The starting design is a 65-residue minibinder that rests its first two helices against a PRC-barrel domain-containing protein, mainly along one target helix and the loop that follows it. All structures and binding effects described here are computed predictions, not experimental measurements.

Target sequence: MTTNPNATISKPSDSGRSIPPADDIRGRTVRDKDGAQLGKVHDLLIDAQDHRVRLLLVEHGGFLGLGATDSFIAVDDITTITDTVVNINHTREHVASAPACDPDLIDERSYHASIYGHYGSIPYWAAGYDYPGDYLGRTFMFM

Starting binder sequence: SIYLSDEEADRIVDHFMDAWAALAGKVSDAQYAQPFKRYLEKNKPELSDEQIARLIRILLRKKNQ

Folding the sequences together gives this model.
Amino acid sequence: MTTNPNATISKPSDSGRSIPPADDIRGRTVRDKDGAQLGKVHDLLIDAQDHRVRLLLVEHGGFLGLGATDSFIAVDDITTITDTVVNINHTREHVASAPACDPDLIDERSYHASIYGHYGSIPYWAAGYDYPGDYLGRTFMFM
Amino acid sequence: SIYLSDEEADRIVDHFMDAWAALAGKVSDAQYAQPFKRYLEKNKPELSDEQIARLIRILLRKKNQ
């Protein structure tokens, strides 16, 4: 039983929820701060309380050799979204040094805090948090 | 550099500690200070290295109370 009532995060595939077509960025190419390809958006992770996407699950494509195959990246670190690309505000090297991607830890607040801390981003549960979707032109609100 | 009052310093530290409370009991002092330093560098670029060091000292004092 989870002991964190404020950190209920799920994948669409695990929750059975649909993603509005306008907000479904899965499959888009992810580029790092310098424009280098980082992988593709494999899945979105949704806050069950607010019905908002909090994290991207980015699949690096298996071509990175001994490096991580997947990463969680917060929506707060997206700089722009086009029809085919998601640009993020971190280098490939910084993403590669992040806490290991472990979907089994997704409901643990300390694991989430370590991800946000790695990127220097304020966590979505903090007082005064502003969801970036308003300026990205997307709400990422799930029904 | 920009003046940083004791009141503002406490507010900055308290805000971080509220946001990252779940991490405090699970990491060393260095591991707790590292995300704080990255947060300050990203979100408060006007702060000098000396001011960041002062804020980290306040943070660690409060973490260990």

On binder helix 1, Trp20 lies across the target between Ala113 and Pro123, flanked by the binder's Ala19, Ala22 and Leu23. Lys26, in the next loop, reaches target Ser110. Binder helix 2 brings Pro35, Arg38, Lys42 and Asn43 to the target stretch from Gly117 to Ser121. This design is the first incumbent, the running best on which edits are made and against which they are judged.

Design 1 makes the edit W20V. The tryptophan hydrogen-bonds to the backbone of target Ala113 and lies against target Ala113, Tyr116, Gly117, Ser121, Ile122 and Pro123. Predicted affinity decreases, and the edit is dropped. The variant cannot be placed reliably on the target, probably because a short, branched valine cannot cover so broad a patch.

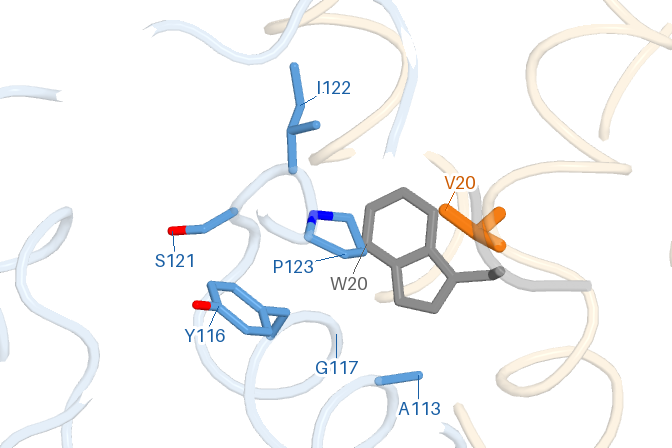
W20V beside target Ala113, Tyr116 and Pro123, with the old side chain in gray, the new one in orange and target residues in blue. Throughout, dashed lines are the polar contacts of just the one model drawn; the text follows the consensus of the predictions, so the two can differ.

Design 2 carries R38N on helix 2, where the arginine hydrogen-bonds to target His118. Predicted affinity increases sharply, and this becomes the incumbent. Asn38 bonds to the backbone of target Gly117 and His118, while binder Lys42 loses its bond to the backbone of target Tyr119. Backbone groups near a helix end often lack partners, and a short amide may be well placed to satisfy them.

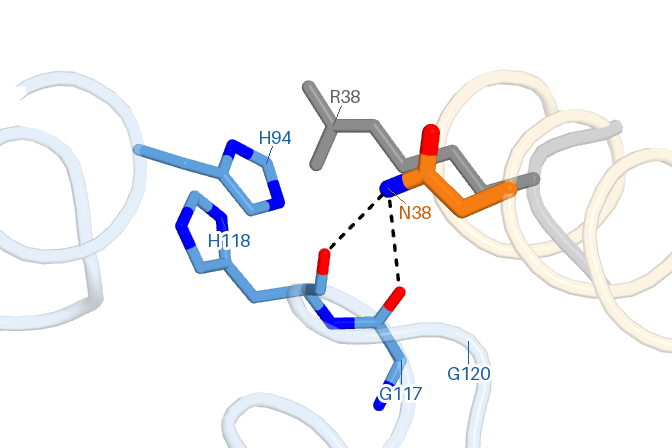
R38N with target His94, Gly117, His118 and Gly120.

Design 3 combines N38L and N43M. Both asparagines bond to target backbone, Asn38 at Gly117 and His118, and Asn43 at Gly120. The pair is expected to hurt badly and is not kept. No dependable pose emerges. Losing the hydrogen-bonding amides is a plausible cause, though the cost cannot be divided between the edits.

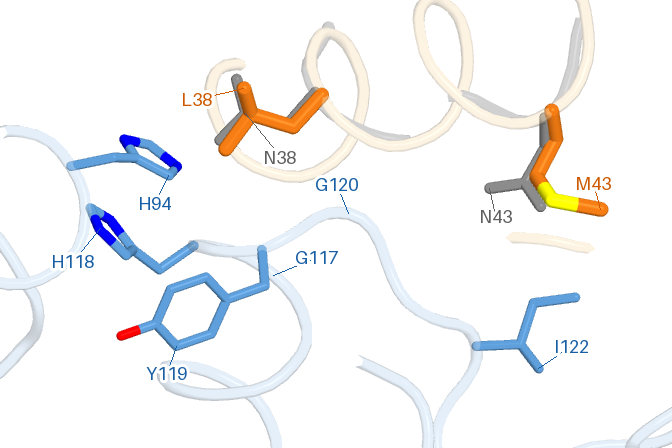
N38L and N43M, overlaid on the incumbent's pose, near target Gly117, His118 and Gly120.

In design 4, W20L replaces the indole that spans the target from Ala113 to Pro123. Predicted affinity decreases steeply, so the tryptophan stays. The binding geometry is uncertain. Leucine is hydrophobic but has no flat ring, which suggests, as valine does, that greasiness alone does not satisfy this patch.

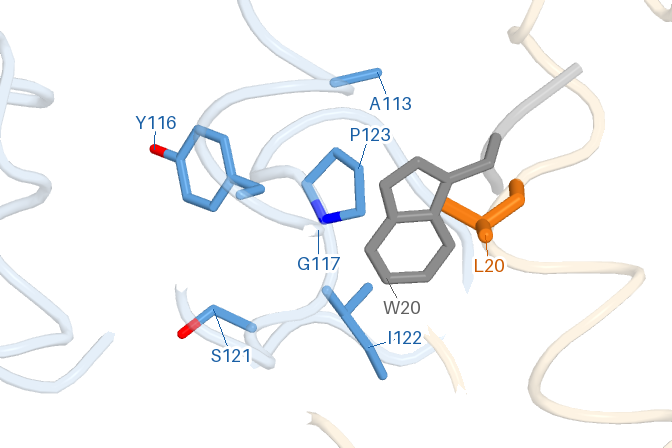
W20L with target Ala113, Tyr116, Gly117 and Pro123.

Design 5 has K42L. The lysine forms a salt bridge with target Asp77, hydrogen-bonds to target Ser121 and touches target Gly120. Predicted affinity is about the same, and the incumbent stands. Leu42 keeps only the Gly120 contact, and binder Trp20 loses touch with target Ile122. The lysine's polar contacts may be worth little once the cost of shedding water is paid.

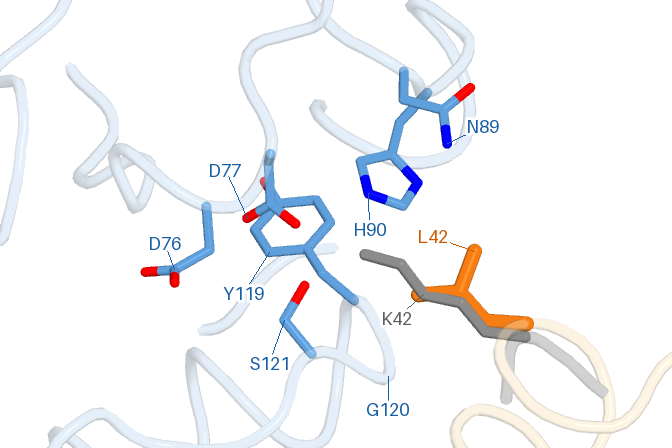
K42L near target Asp77, Gly120 and Ser121.

Design 6 introduces A19L on helix 1, where the alanine makes a backbone hydrogen bond to target Trp125. A large decrease in predicted affinity follows, and the edit is set aside. With no trustworthy pose, the reason is tentative: a larger side chain may crowd the target loop.

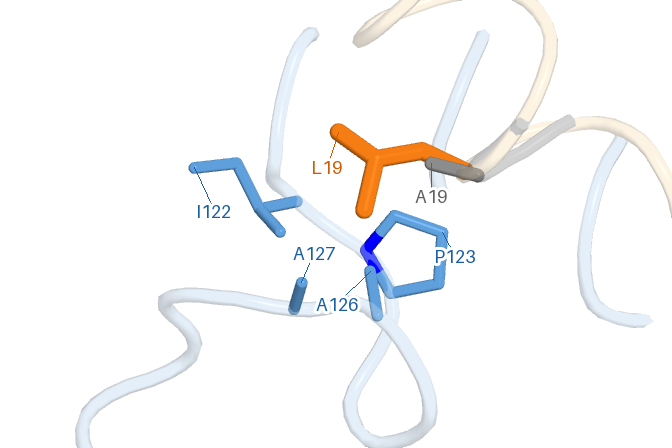
A19L, overlaid on the incumbent's pose, beside target Ile122, Pro123, Ala126 and Ala127.

Design 7, K42N, changes the lysine that reaches target Asp77, Gly120 and Ser121. The edit is expected to be neutral and is not carried forward. Asn42 touches target Gly120 and bonds to its backbone, while binder Trp20 again loses target Ile122. Here too, the salt bridge appears dispensable.

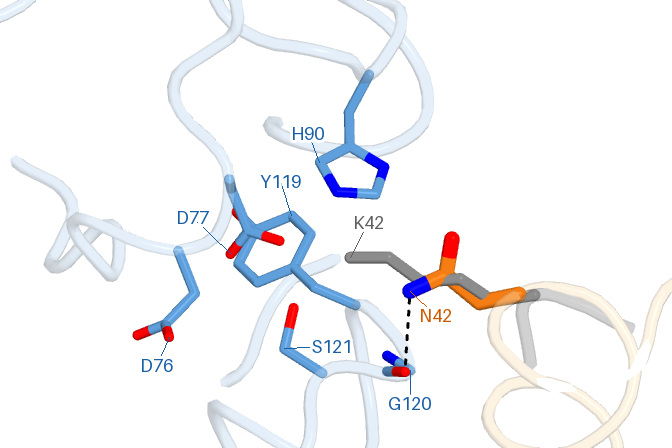
K42N with target Asp77, Tyr119, Gly120 and Ser121.

Design 8 pairs W20F with K26G. Trp20 covers its broad patch and bonds to the backbone of target Ala113, while Lys26 touches and hydrogen-bonds to target Ser110. Together the edits are expected to help, and both enter the incumbent. Phe20 lies against target Tyr116, Gly117, Ile122 and Pro123, and Gly26 has no lasting target contact. Binder Ala19 loses its bond to target Trp125, and binder Ala22 leaves target Ser110. An aromatic ring probably preserves packing that valine and leucine cannot, and glycine may relax the binder loop, but neither edit can be credited alone.

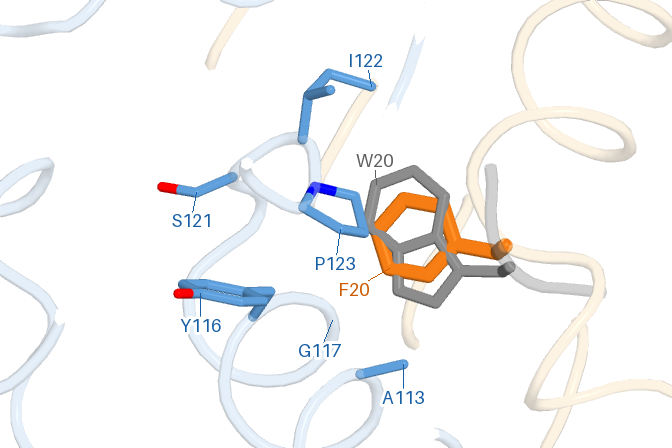
W20F among target Tyr116, Gly117, Ile122 and Pro123.

Design 9 makes P35Y on helix 2, where the proline touches only target Gly117. Predicted affinity increases, giving a new incumbent. Tyr35 spreads over target Ser114, Gly117 and His118, and binder Phe20 gains contact with target Ala113. Glycine leaves an open spot on the target helix, which the flat ring likely covers more fully than proline.

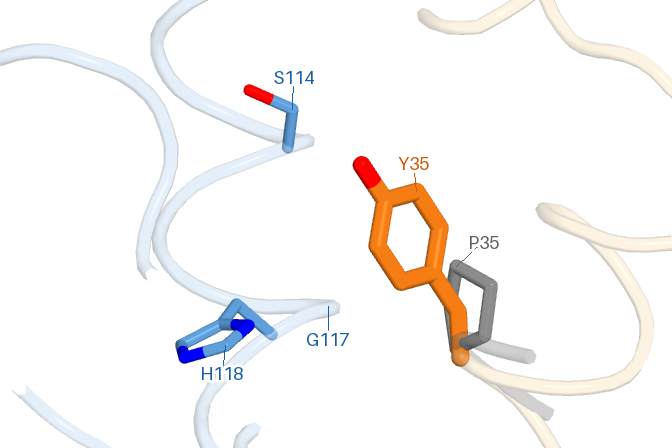
P35Y beside target Ser114, Gly117 and His118.

Design 10 joins A19W and N38S. In the incumbent, Ala19 touches target Ile122, and Asn38 bonds to the backbone of target Gly117 and His118. The combination is expected to hurt greatly and is discarded. Trp19 reaches target Ile122, Pro123 and Ala126 and makes a backbone bond to target Trp125, but Ser38 only grazes the target. Binder Ala22 regains target Ser110, while binder Phe20 loses target Ile122. Serine may be too short, tryptophan may displace its neighbour, or both.

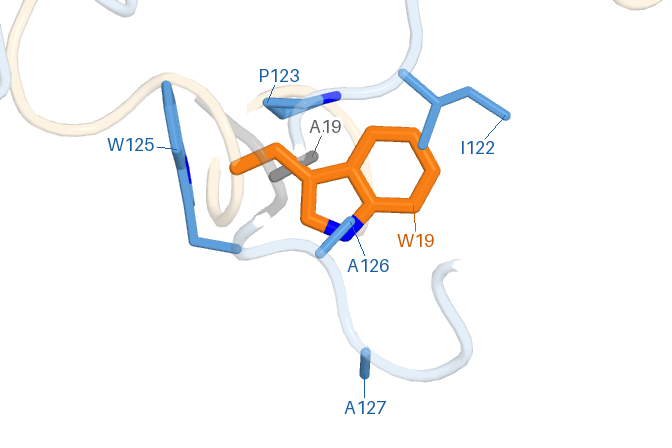
A19W with target Ile122, Pro123, Trp125 and Ala126.

Design 11 applies L23G to the helix 1 leucine that rests on target Ser110, Ala113 and Ser114. Predicted affinity decreases sharply, and Leu23 is retained. Gly23 makes only glancing contact with target Ser110 and Ala113. The edit removes packing surface, and glycine's flexibility may also weaken the binder helix.

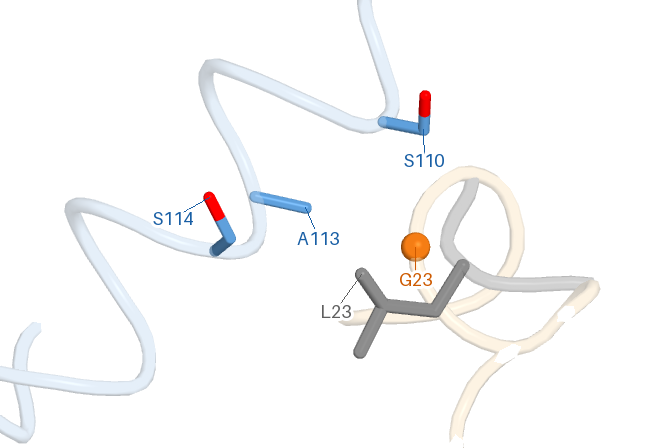
L23G opposite target Ser110, Ala113 and Ser114.

Design 12 contains A19L and A22I, at alanines that touch target Ile122 and Arg109, respectively. These edits are expected to hurt, and the incumbent holds. Leu19 still meets target Ile122 and Ile22 adds target Ser110, but binder Phe20 and Tyr39 both lose Ile122. Added bulk may ease the aromatic residues off the target loop, although this design does not separate the edits.

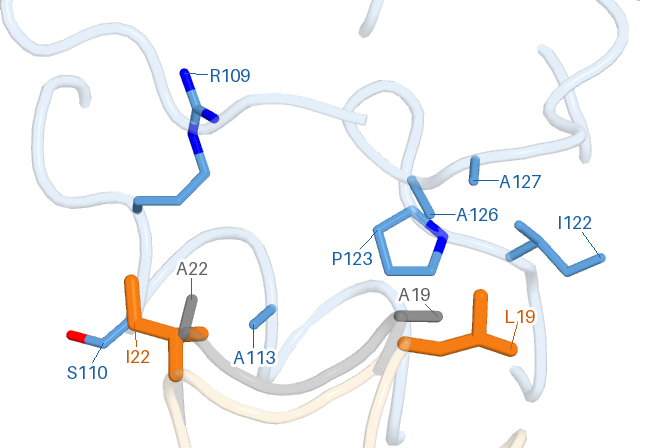
A19L and A22I near target Arg109, Ser110 and Ile122.

Design 13 brings together Y35H and N38F. Tyr35 covers target Ser114, Gly117 and His118, and Asn38 bonds to the backbone of that same stretch. The decrease in predicted affinity is large, and neither edit stays. His35 touches target Gly117 and His118 and bonds to their backbone, but gives up Ser114. Phe38 lies against target His94 and His118. The histidine's bonds apparently do not make up for losing both the amide and the larger ring.

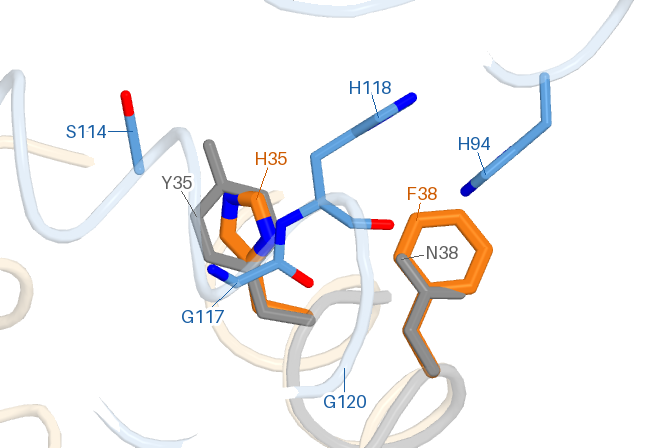
Y35H and N38F with target His94, Ser114, Gly117 and His118.

Design 14 is A19L alone, now in an incumbent with Phe20, Gly26 and Tyr35, where the alanine touches target Ile122. Predicted affinity decreases, so Ala19 remains. Leu19 keeps the Ile122 contact, but binder Phe20 loses it, as in designs 10 and 12. This supports the inference that there is little spare room at position 19.

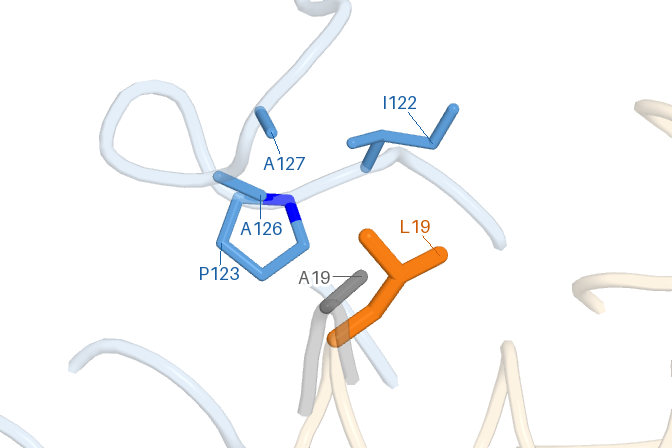
A19L next to target Ile122, Pro123, Ala126 and Ala127.

Design 15 places N64H on helix 3, where the asparagine has no persistent contact with the target. Predicted affinity is essentially unchanged, and the edit is not adopted. His64 makes no steady contact either, as fits a position away from the interface.

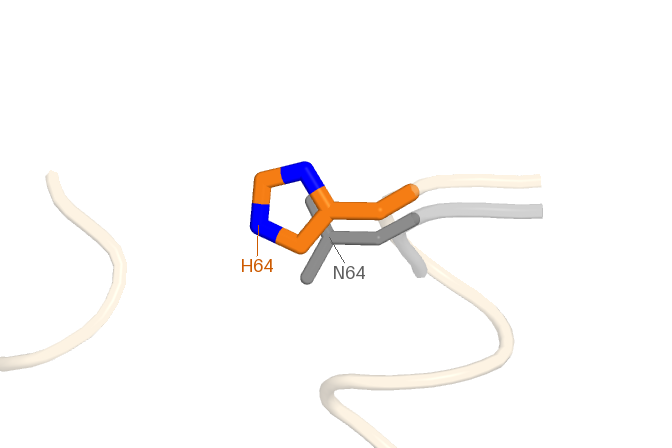
N64H, with no target residue near enough to be drawn.

Design 16 couples Y35Q with K42G. The tyrosine lies over target Ser114, Gly117 and His118, and the lysine meets target Asp77, Gly120 and Ser121. The pair is expected to hurt severely and is dropped. The complex has no reliable pose. Earlier tolerance at position 42 points toward the lost ring as the cause, but glycine could also destabilize helix 2.

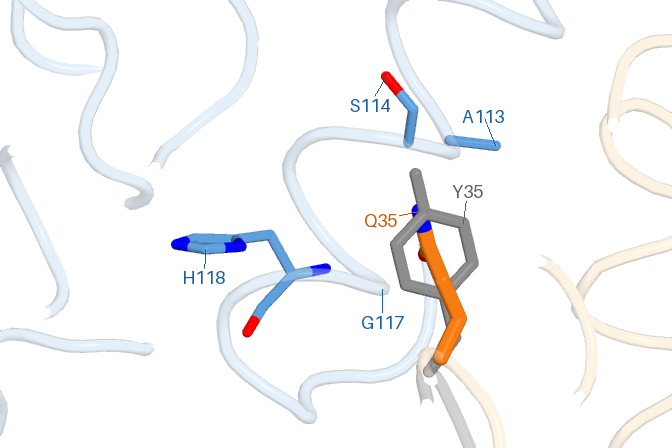
Y35Q beside target Ala113, Ser114, Gly117 and His118.

Design 17 has L23F and Y35K. Both old residues touch target Ser114, with Leu23 also on target Ser110 and Ala113, and Tyr35 on target Gly117 and His118. Predicted affinity decreases greatly, leaving the incumbent in place. The binder's position is again unresolved. Phenylalanine may be too bulky, or a charged, flexible lysine may substitute poorly for the ring, and these effects cannot be told apart.

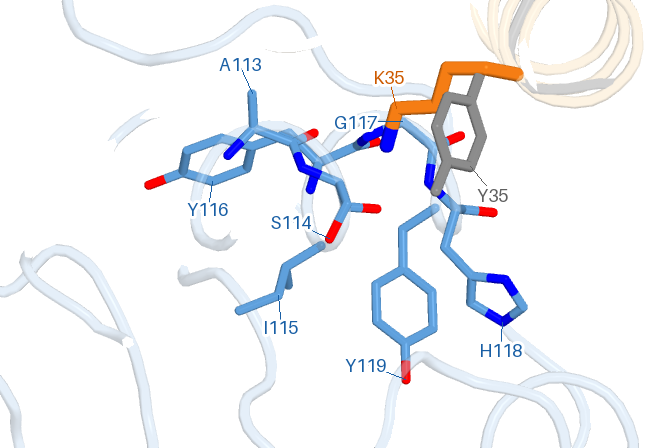
Y35K, overlaid on the incumbent's pose, near target Ser114, Gly117 and His118.

Design 18 makes H15F on helix 1, where the histidine only brushes target Ile122 and Ala127. No appreciable change in affinity is expected, and His15 stays. Phe15 settles against target Ile122 while binder Ala19 loses that contact, so one interaction may simply replace another.

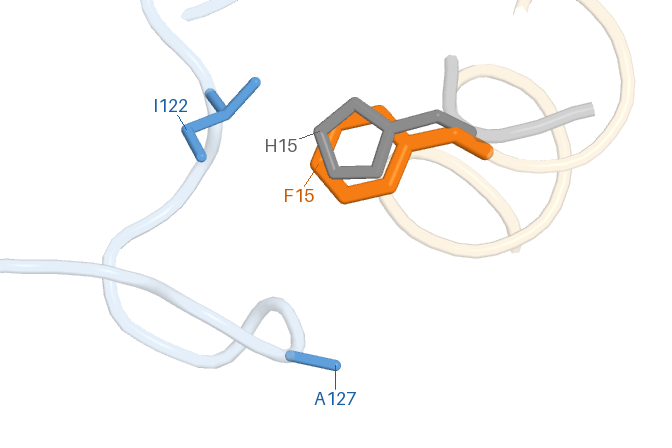
H15F with target Ile122 and Ala127.

The best design overall is design 9, which carries W20F, K26G, P35Y and R38N. Its predicted affinity is far higher than that of the start, and its interface is modelled with confidence.

Final binder sequence: SIYLSDEEADRIVDHFMDAFAALAGGVSDAQYAQYFKNYLEKNKPELSDEQIARLIRILLRKKNQ

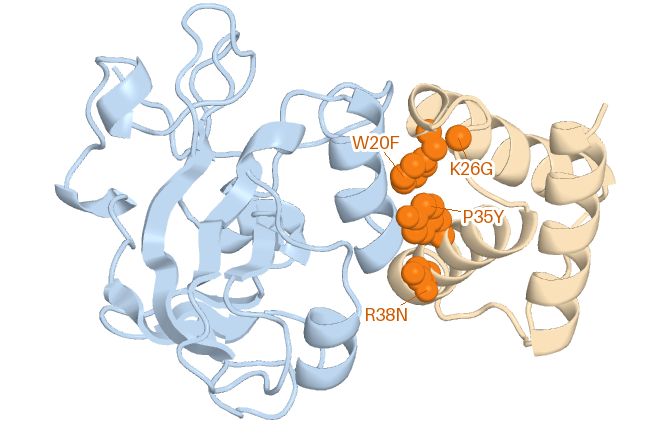
The final complex, with the target in pale blue, the binder in pale orange and the side chains that differ from the start as orange spheres.

Against this target, the predictions favor a binder that covers the target helix from Ser110 to His118 and hydrogen-bonds to the backbone near its end. Binder positions 20, 23, 35 and 38 appear to carry the interface. They favor an aromatic ring at 20 between the target helix and loop, leucine at 23 against target Ala113 and Ser114, tyrosine at 35 over target Gly117, and asparagine at 38 for the backbone of target Gly117 and His118. Position 19 does best as a small alanine. Binder Tyr39 touches target Ile122 and binder Asn43 bonds to target Gly120, though neither is tested alone.

The predictions disfavor aliphatic side chains at 20, bulk at 19 and glycine at 23. Every design that replaces Tyr35 or Asn38 also fares much worse, although each carries a second edit. The salt bridge from binder Lys42 seems optional, and the edits tried at positions 15 and 64 are expected to make little difference.